# Designing an antibody Fv against a FlgD Ig-like protein

The target is a FlgD Ig-like domain-containing protein from Candidatus Uhrbacteria bacterium, possibly a single domain of it.

Target sequence: MAQLNFFHICGDAFLTEGSRALNVIGIFDQVHAQKFPALIPSFATVAHVTAMEGVHKLKLIIKHEGNSVAEIASEFTGSNHQWISHYAGMSFPVAGEYLFEIRVDDELIGTKRLEIKQV

Starting Fv, numbered sequentially along each chain: VH: EVQLVESGGGLVQPGGSLRLSCAASGFTFDDYEMHWVRQAPGKGLEWVASIDPEYGSTSYADSVKGRFTISADTSKNTAYLQMNSLRAEDTAVYYCARAGQYVRLPGLGKFSTNLAYWGQGTLVTVSS VL: DIQMTQSPSSLSASVGDRVTITCRASQSIYSFLAWYQQKPGKAPKLLIYSASNLQSGVPSRFSGSRSGTDFTLTISSLQPEDFATYYCQQLYDLPATFGQGTKVEIK

Predicted starting complex, target first:
Amino acid sequence: MAQLNFFHICGDAFLTEGSRALNVIGIFDQVHAQKFPALIPSFATVAHVTAMEGVHKLKLIIKHEGNSVAEIASEFTGSNHQWISHYAGMSFPVAGEYLFEIRVDDELIGTKRLEIKQV
Amino acid sequence: EVQLVESGGGLVQPGGSLRLSCAASGFTFDDYEMHWVRQAPGKGLEWVASIDPEYGSTSYADSVKGRFTISADTSKNTAYLQMNSLRAEDTAVYYCARAGQYVRLPGLGKFSTNLAYWGQGTLVTVSS
Amino acid sequence: DIQMTQSPSSLSASVGDRVTITCRASQSIYSFLAWYQQKPGKAPKLLIYSASNLQSGVPSRFSGSRSGTDFTLTISSLQPEDFATYYCQQLYDLPATFGQGTKVEIK
């Protein structure tokens, strides 16, 4: 019974020292690239997940036309989790729509689209 | 419950060999890289080797390359570290560890981004 | 290989003090850095991953931050159970190198 409160693709994300306040910098949903594969040197994803108390598996799966191009797997214990992931030098092979799927305990709880346009 | 239990440590003479085992339970074994990290008495942590059981990829620290071999037996949920040509400087507590988070790139590999689970360690002493 | 320069090598502090430990990477590792706590005779315990994410079950007085290739672990109000040795580790590239450690002792 997990729920996705928010999910963003962004340039960076981090927690403020001490307070743990979430910072999300440079939210985007499009990338323009001249050449393919398109290389994004650095970006992040942030997701706020609530669930029943317990140990939970997290996955983010990036898909294009139904095929996985990357999978990030993590875990959390508790009922509340802010998941920040950073990515370096990720390649996107073709222009088009990519779907970022968040799954908790193998159940899809939300998605975010990223469009990569050839210019 | 994730558990990692090392065994196979002991006293060995220089030039000798030992095989360490890391018995794993509480997770799907070939979903995760397994790492060996060692700590010499009174010293810091040193990463030694890793294996991705799914893709068969292995990596080694320069200090052990050519002498140590990491392997995995998925049917036994166990990773191994075969240590040959042991030297006094290999004396350490050897830990196995598993990621709590990784990135998987289909066809390319699996990359741990932290080491969240650790065994209790097994002591290897290389001494005459 | 990526070198992790950790400082200080040791420090003395009192309960209630704010403690800061730093690591500098010899090249960009983005945010692929973890912090561990280790007590004598015990395995390391993960505190912080991805530079600033608090591991489940770790007290909120621990926090991590990044500025370029400089990384900081902060304990906002030191507790008796926090006297230990702390290590950073980069997991951007193999070998996944550790800093040399910082021993935090009671004053």

All structures and binding outcomes here are computed predictions, not measurements.

## The heavy-chain CDR-H3 loop

Step 1. What happens when the heavy chain of the starting design swaps Q to V at position 101?

Result: The swap is predicted to diminish binding. Heavy-chain Q101 rests against target I72 and S74 and hydrogen-bonds to S74 and W83. Valine is shorter and its side chain cannot form hydrogen bonds, which probably explains the loss, although the variant cannot be placed reliably on the target. The starting design remains the running best.

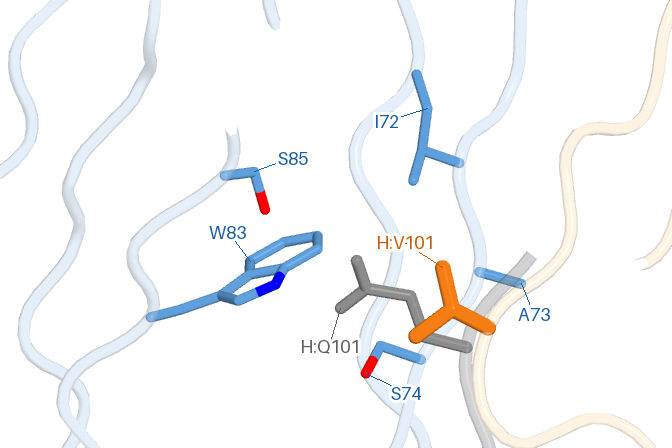
Heavy-chain Q to V at position 101 near target I72, S74 and W83, with the old side chain gray, the new one orange and target residues blue. Throughout, dashed lines are the polar contacts of just the one model drawn; the text follows the consensus of the predictions, so the two can differ.

Step 2. How does the heavy-chain swap of R to L at position 104 fare?

Result: The predicted effect is neutral, and the swap is not kept. Heavy-chain R104 meets target E71 through a backbone-to-backbone hydrogen bond, close packing and a salt bridge. Leucine keeps the backbone bond and the packing but gives up the salt bridge, so the charge pair appears to contribute little.

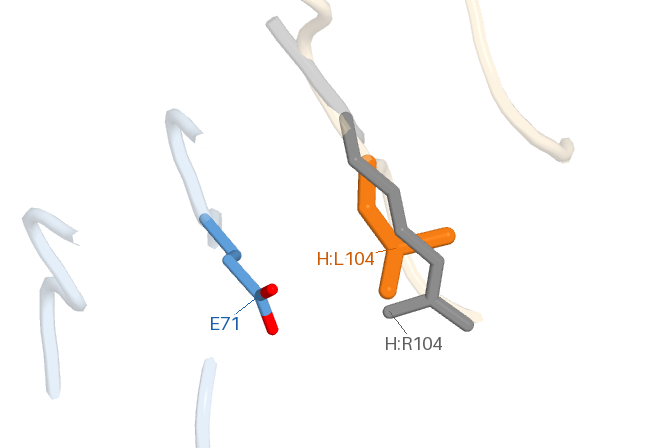
Heavy-chain R to L at position 104, beside target E71.

Step 3. What about Q to L at position 101 of the heavy chain?

Result: This is predicted to diminish binding greatly, leaving the running best unchanged. The variant has no dependable bound structure. Leucine is closer to glutamine in size than valine is, yet it also lacks a polar tip to bond with target S74 and W83. Together, the two swaps suggest that nonpolar bulk cannot replace those bonds.

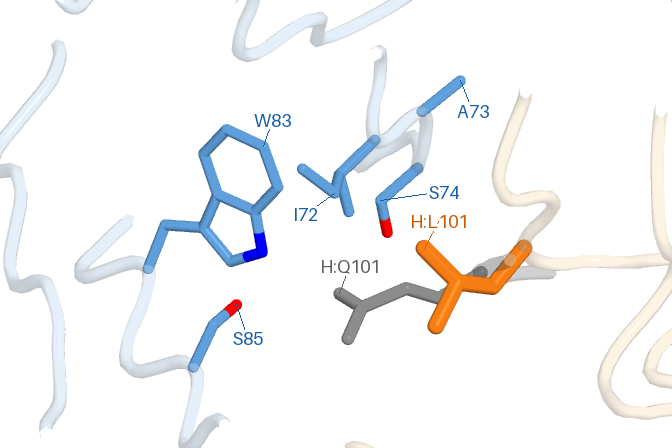
Heavy-chain Q to L at position 101, with target I72, S74 and W83.

Step 4. What does the heavy-chain swap of P to D at position 106 do?

Result: The predicted effect is negative, so proline stays. Heavy-chain P106 lies against target V69, while the position of the aspartate variant on the target is uncertain. Proline's ring restricts the backbone and offers a nonpolar surface. Aspartate may both loosen the loop and make a poor neighbour for valine.

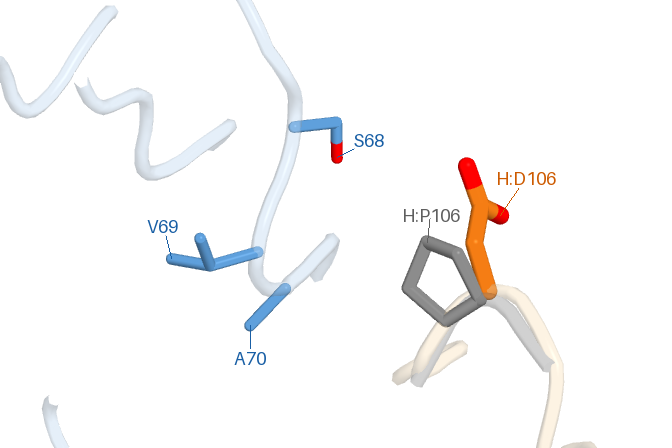
Heavy-chain P to D at position 106, laid onto the earlier design's pose near target S68, V69 and A70.

## The light-chain framework

Step 5. How does the light chain respond to Y to H at position 49?

Result: Binding is predicted to diminish, and the swap is dropped. Light-chain Y49, a framework residue, only grazes target H81, and the histidine variant yields no trustworthy arrangement of the complex. Losing such a faint contact does not explain the outcome.

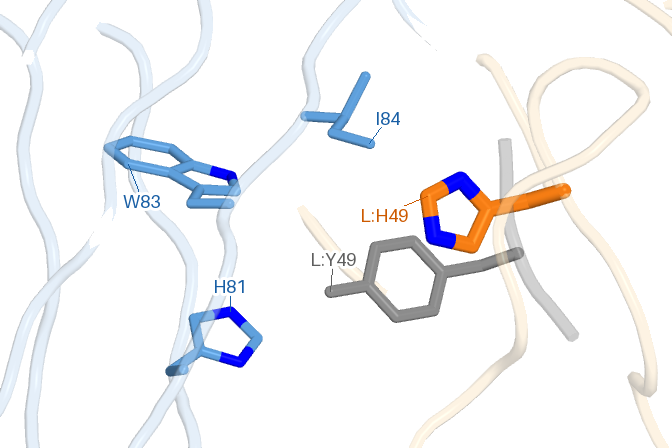
Light-chain Y to H at position 49, near target H81, W83 and I84.

Step 6. And what of Y to F at position 49 of the light chain?

Result: Predicted binding is essentially unchanged, so the running best keeps tyrosine. Phenylalanine makes no consistent contact with the target, which suggests that the tyrosine hydroxyl and the brush with target H81 are dispensable. Given the histidine outcome, a large, mostly nonpolar ring may be what counts, perhaps as support for nearby loops.

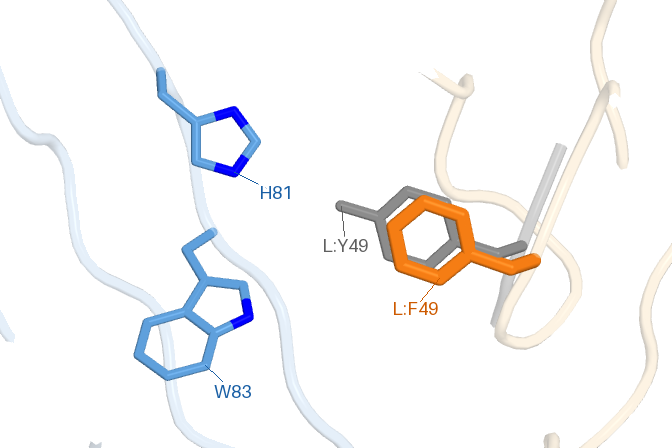
Light-chain Y to F at position 49, near target H81 and W83.

## CDR-H3, CDR-L1 and CDR-L3

Step 7. What follows from pairing heavy-chain P to V at position 106 with light-chain S to R at position 31?

Result: The predicted effect is strongly negative, and neither swap is kept. In the running best, heavy-chain P106 touches target V69, and light-chain S31 in CDR-L1 sits against target H86. The variant's binding geometry is unresolved. Valine may lose the loop shape that proline sets, or the long, charged arginine may crowd H86, but this step cannot separate the two.

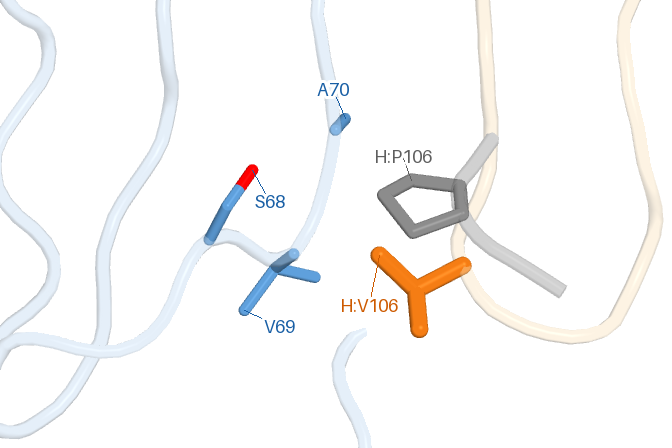
Heavy-chain P to V at position 106, with target S68, V69 and A70.

Step 8. What comes of L to Y at position 105 of the heavy chain?

Result: The swap is predicted to boost binding greatly, and this design becomes the running best. Heavy-chain L105 contacts target A70. Tyrosine keeps that contact and also reaches target M90, while neighbouring heavy-chain P106 gains contact with target S68. The broad aromatic ring probably covers the nonpolar alanine and methionine surface more fully than leucine can.

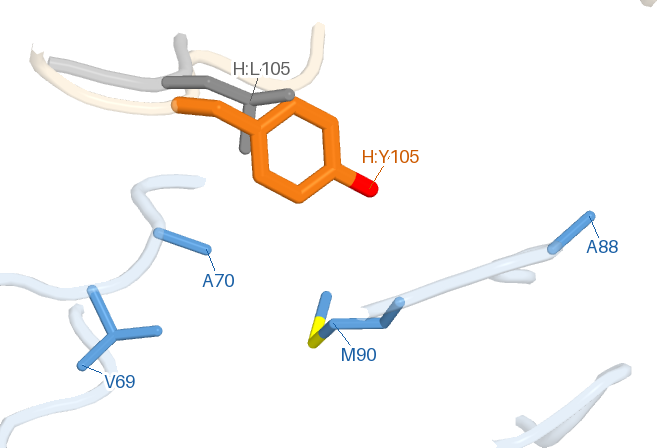
Heavy-chain L to Y at position 105, near target A70 and M90.

Step 9. With Y105 in place, how does heavy-chain P to T at position 106 perform?

Result: It is predicted to diminish binding sharply, and the running best stands. Proline here leans on target S68. Threonine instead hydrogen-bonds to the backbone of target S68 and V69 and pairs its own backbone with that of V69. Heavy-chain Y102 also gains a hydrogen bond to target E71.

The new bonds do not account for the decline. Every variant lacking this proline fares worse, so its hold on the loop's shape may be worth more than added polar contacts.

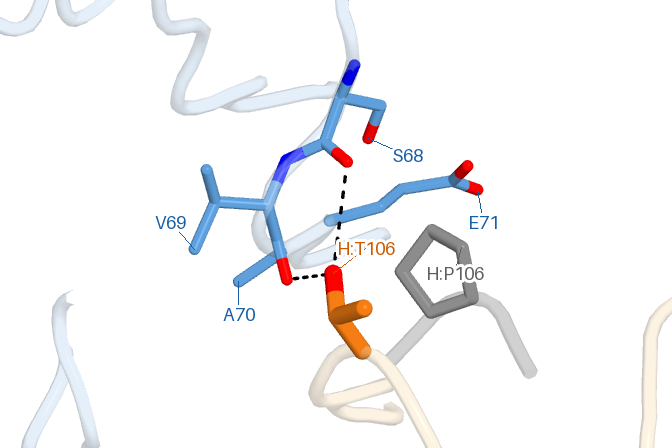
Heavy-chain P to T at position 106, alongside target S68, V69 and E71.

Step 10. What is the effect of Y to V at position 92 of the light chain?

Result: The predicted effect is large and negative, so tyrosine stays. In the running best, light-chain Y92 in CDR-L3 makes only marginal contact with target A88, and valine has no lasting target contact. That small difference leaves the outcome unexplained, though the ring might brace neighbouring binder residues.

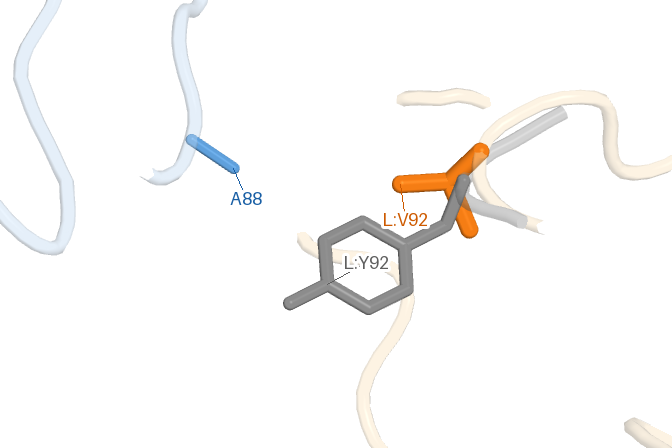
Light-chain Y to V at position 92, beside target A88.

## CDR-L2 and CDR-H3

Step 11. How does L to F at position 54 of the light chain turn out?

Result: The predicted effect is positive, and the swap joins the running best. Light-chain L54 in CDR-L2 lies against target R20, whereas phenylalanine touches both R20 and L15. In the light-chain framework, P59 gains a backbone hydrogen bond to target R20, and S63 settles against target E17. A flat aromatic ring suits both leucine and arginine as neighbours, which may draw this edge of the interface closer.

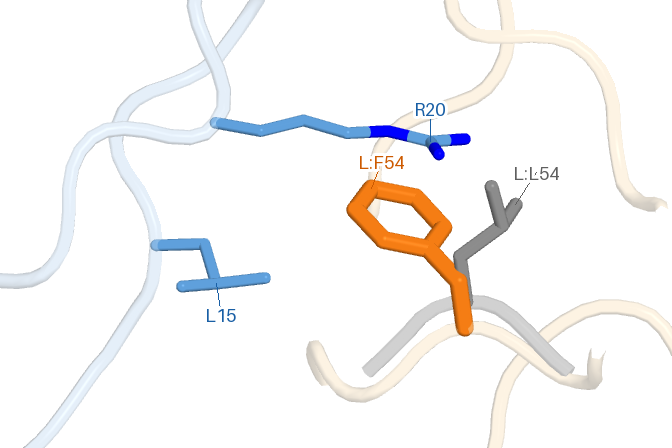
Light-chain L to F at position 54, with target L15 and R20.

Step 12. What happens with heavy-chain Q to E at position 101 together with light-chain S to T at position 52?

Result: The pair is predicted to boost binding, and both swaps enter the running best. Heavy-chain E101 retains glutamine's contact with target I72 and S74 and its hydrogen bonds to S74 and W83. Unlike valine or leucine, glutamate preserves both the shape and a polar tip.

Light-chain S52 only skims target F14 and L15. Threonine, with its extra methyl group, nestles against both and hydrogen-bonds to the L15 backbone. The visible contact gains are at T52, but neither swap is tested alone, so the credit belongs to the pair.

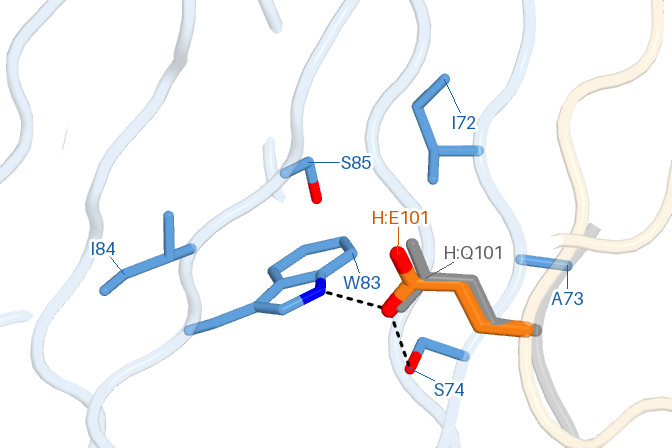
Heavy-chain Q to E at position 101, among target I72, S74 and W83.

Step 13. Where does light-chain N to V at position 53 lead?

Result: Predicted binding stays about level, and the swap is not adopted. Light-chain N53 hydrogen-bonds to the backbone of target I84, while valine makes a nonpolar contact with that residue. Heavy-chain E101 gains a hydrogen bond to target S85, and light-chain S65 comes against target E17 as light-chain T74 loses its packing there. These exchanges seem to cancel out.

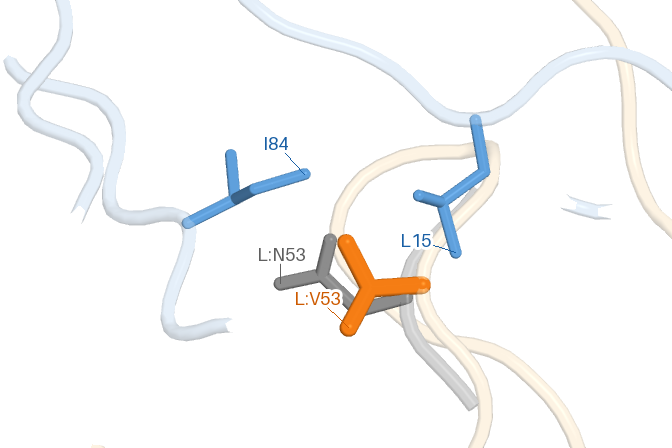
Light-chain N to V at position 53, near target L15 and I84.

Step 14. What about heavy-chain Y to R at position 105 combined with light-chain F to L at position 54?

Result: Together they are predicted to diminish binding greatly, and both are discarded. Heavy-chain R105 gives up tyrosine's contact with target A70 and instead hydrogen-bonds to the backbone of target A88. Light-chain L54 still meets target R20 but loses L15.

The light-chain swap undoes the gain of step 11, so it probably contributes. A charged arginine may also suit the nonpolar patch around A70 poorly, but its share of the loss is unknown.

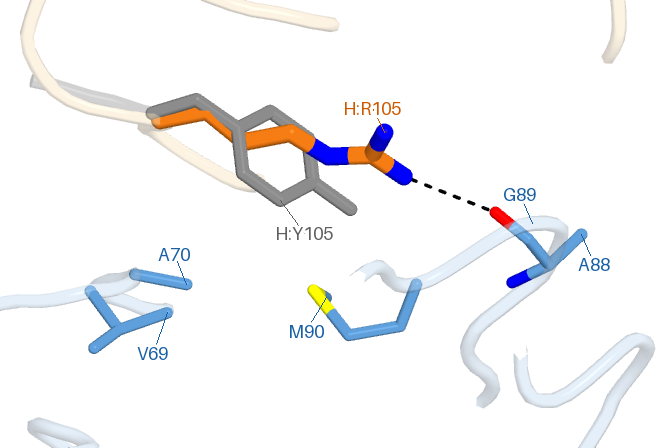
Heavy-chain Y to R at position 105, near target A70, A88 and M90.

## The whole interface

The best design overall comes from step 12. It carries heavy-chain E101 and Y105 with light-chain T52 and F54. These swaps are predicted to boost binding greatly over the start, and the interface is modelled with confidence.

Final sequence: VH: EVQLVESGGGLVQPGGSLRLSCAASGFTFDDYEMHWVRQAPGKGLEWVASIDPEYGSTSYADSVKGRFTISADTSKNTAYLQMNSLRAEDTAVYYCARAGEYVRYPGLGKFSTNLAYWGQGTLVTVSS VL: DIQMTQSPSSLSASVGDRVTITCRASQSIYSFLAWYQQKPGKAPKLLIYSATNFQSGVPSRFSGSRSGTDFTLTISSLQPEDFATYYCQQLYDLPATFGQGTKVEIK

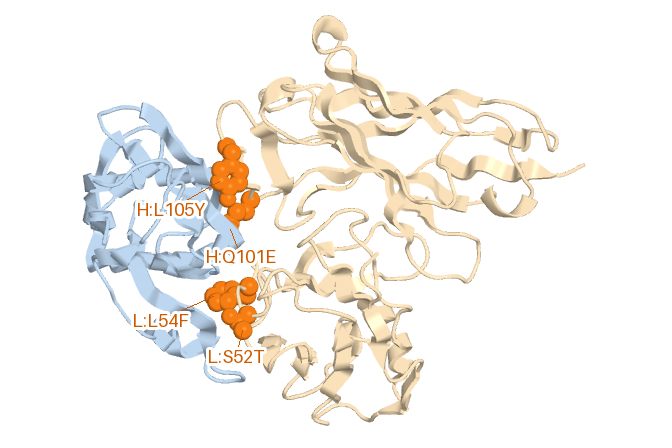
The final complex, with the target pale blue, the binder pale orange and side chains that differ from the start as orange spheres.

The predictions favor a CDR-H3 that runs along the target strand from S68 to E75, with heavy-chain Y102 and R104 pairing backbones with target A73 and E71. On the heavy chain, they favor glutamate or glutamine at 101 to bond with target S74 and W83, tyrosine at 105 over target A70, and proline at 106. Heavy-chain R98 and Y117 engage target E75, though neither is varied.

On the light chain, the predictions favor phenylalanine at 54 against target L15 and R20. Threonine at 52, tested alongside heavy-chain E101, fits against target F14 and L15. Light-chain Y30, S31 and F32 cover the area around target H86 and A88, and framework residues meet target E17. Light-chain 49 does best with tyrosine or phenylalanine and 92 with tyrosine, despite little direct contact.

Heavy-chain 104 tolerates leucine, and light-chain 53 tolerates valine. The predictions disfavor valine or leucine at heavy-chain 101, replacing heavy-chain P106 even for extra hydrogen bonds, and shrinking the rings at light-chain 49 and 92.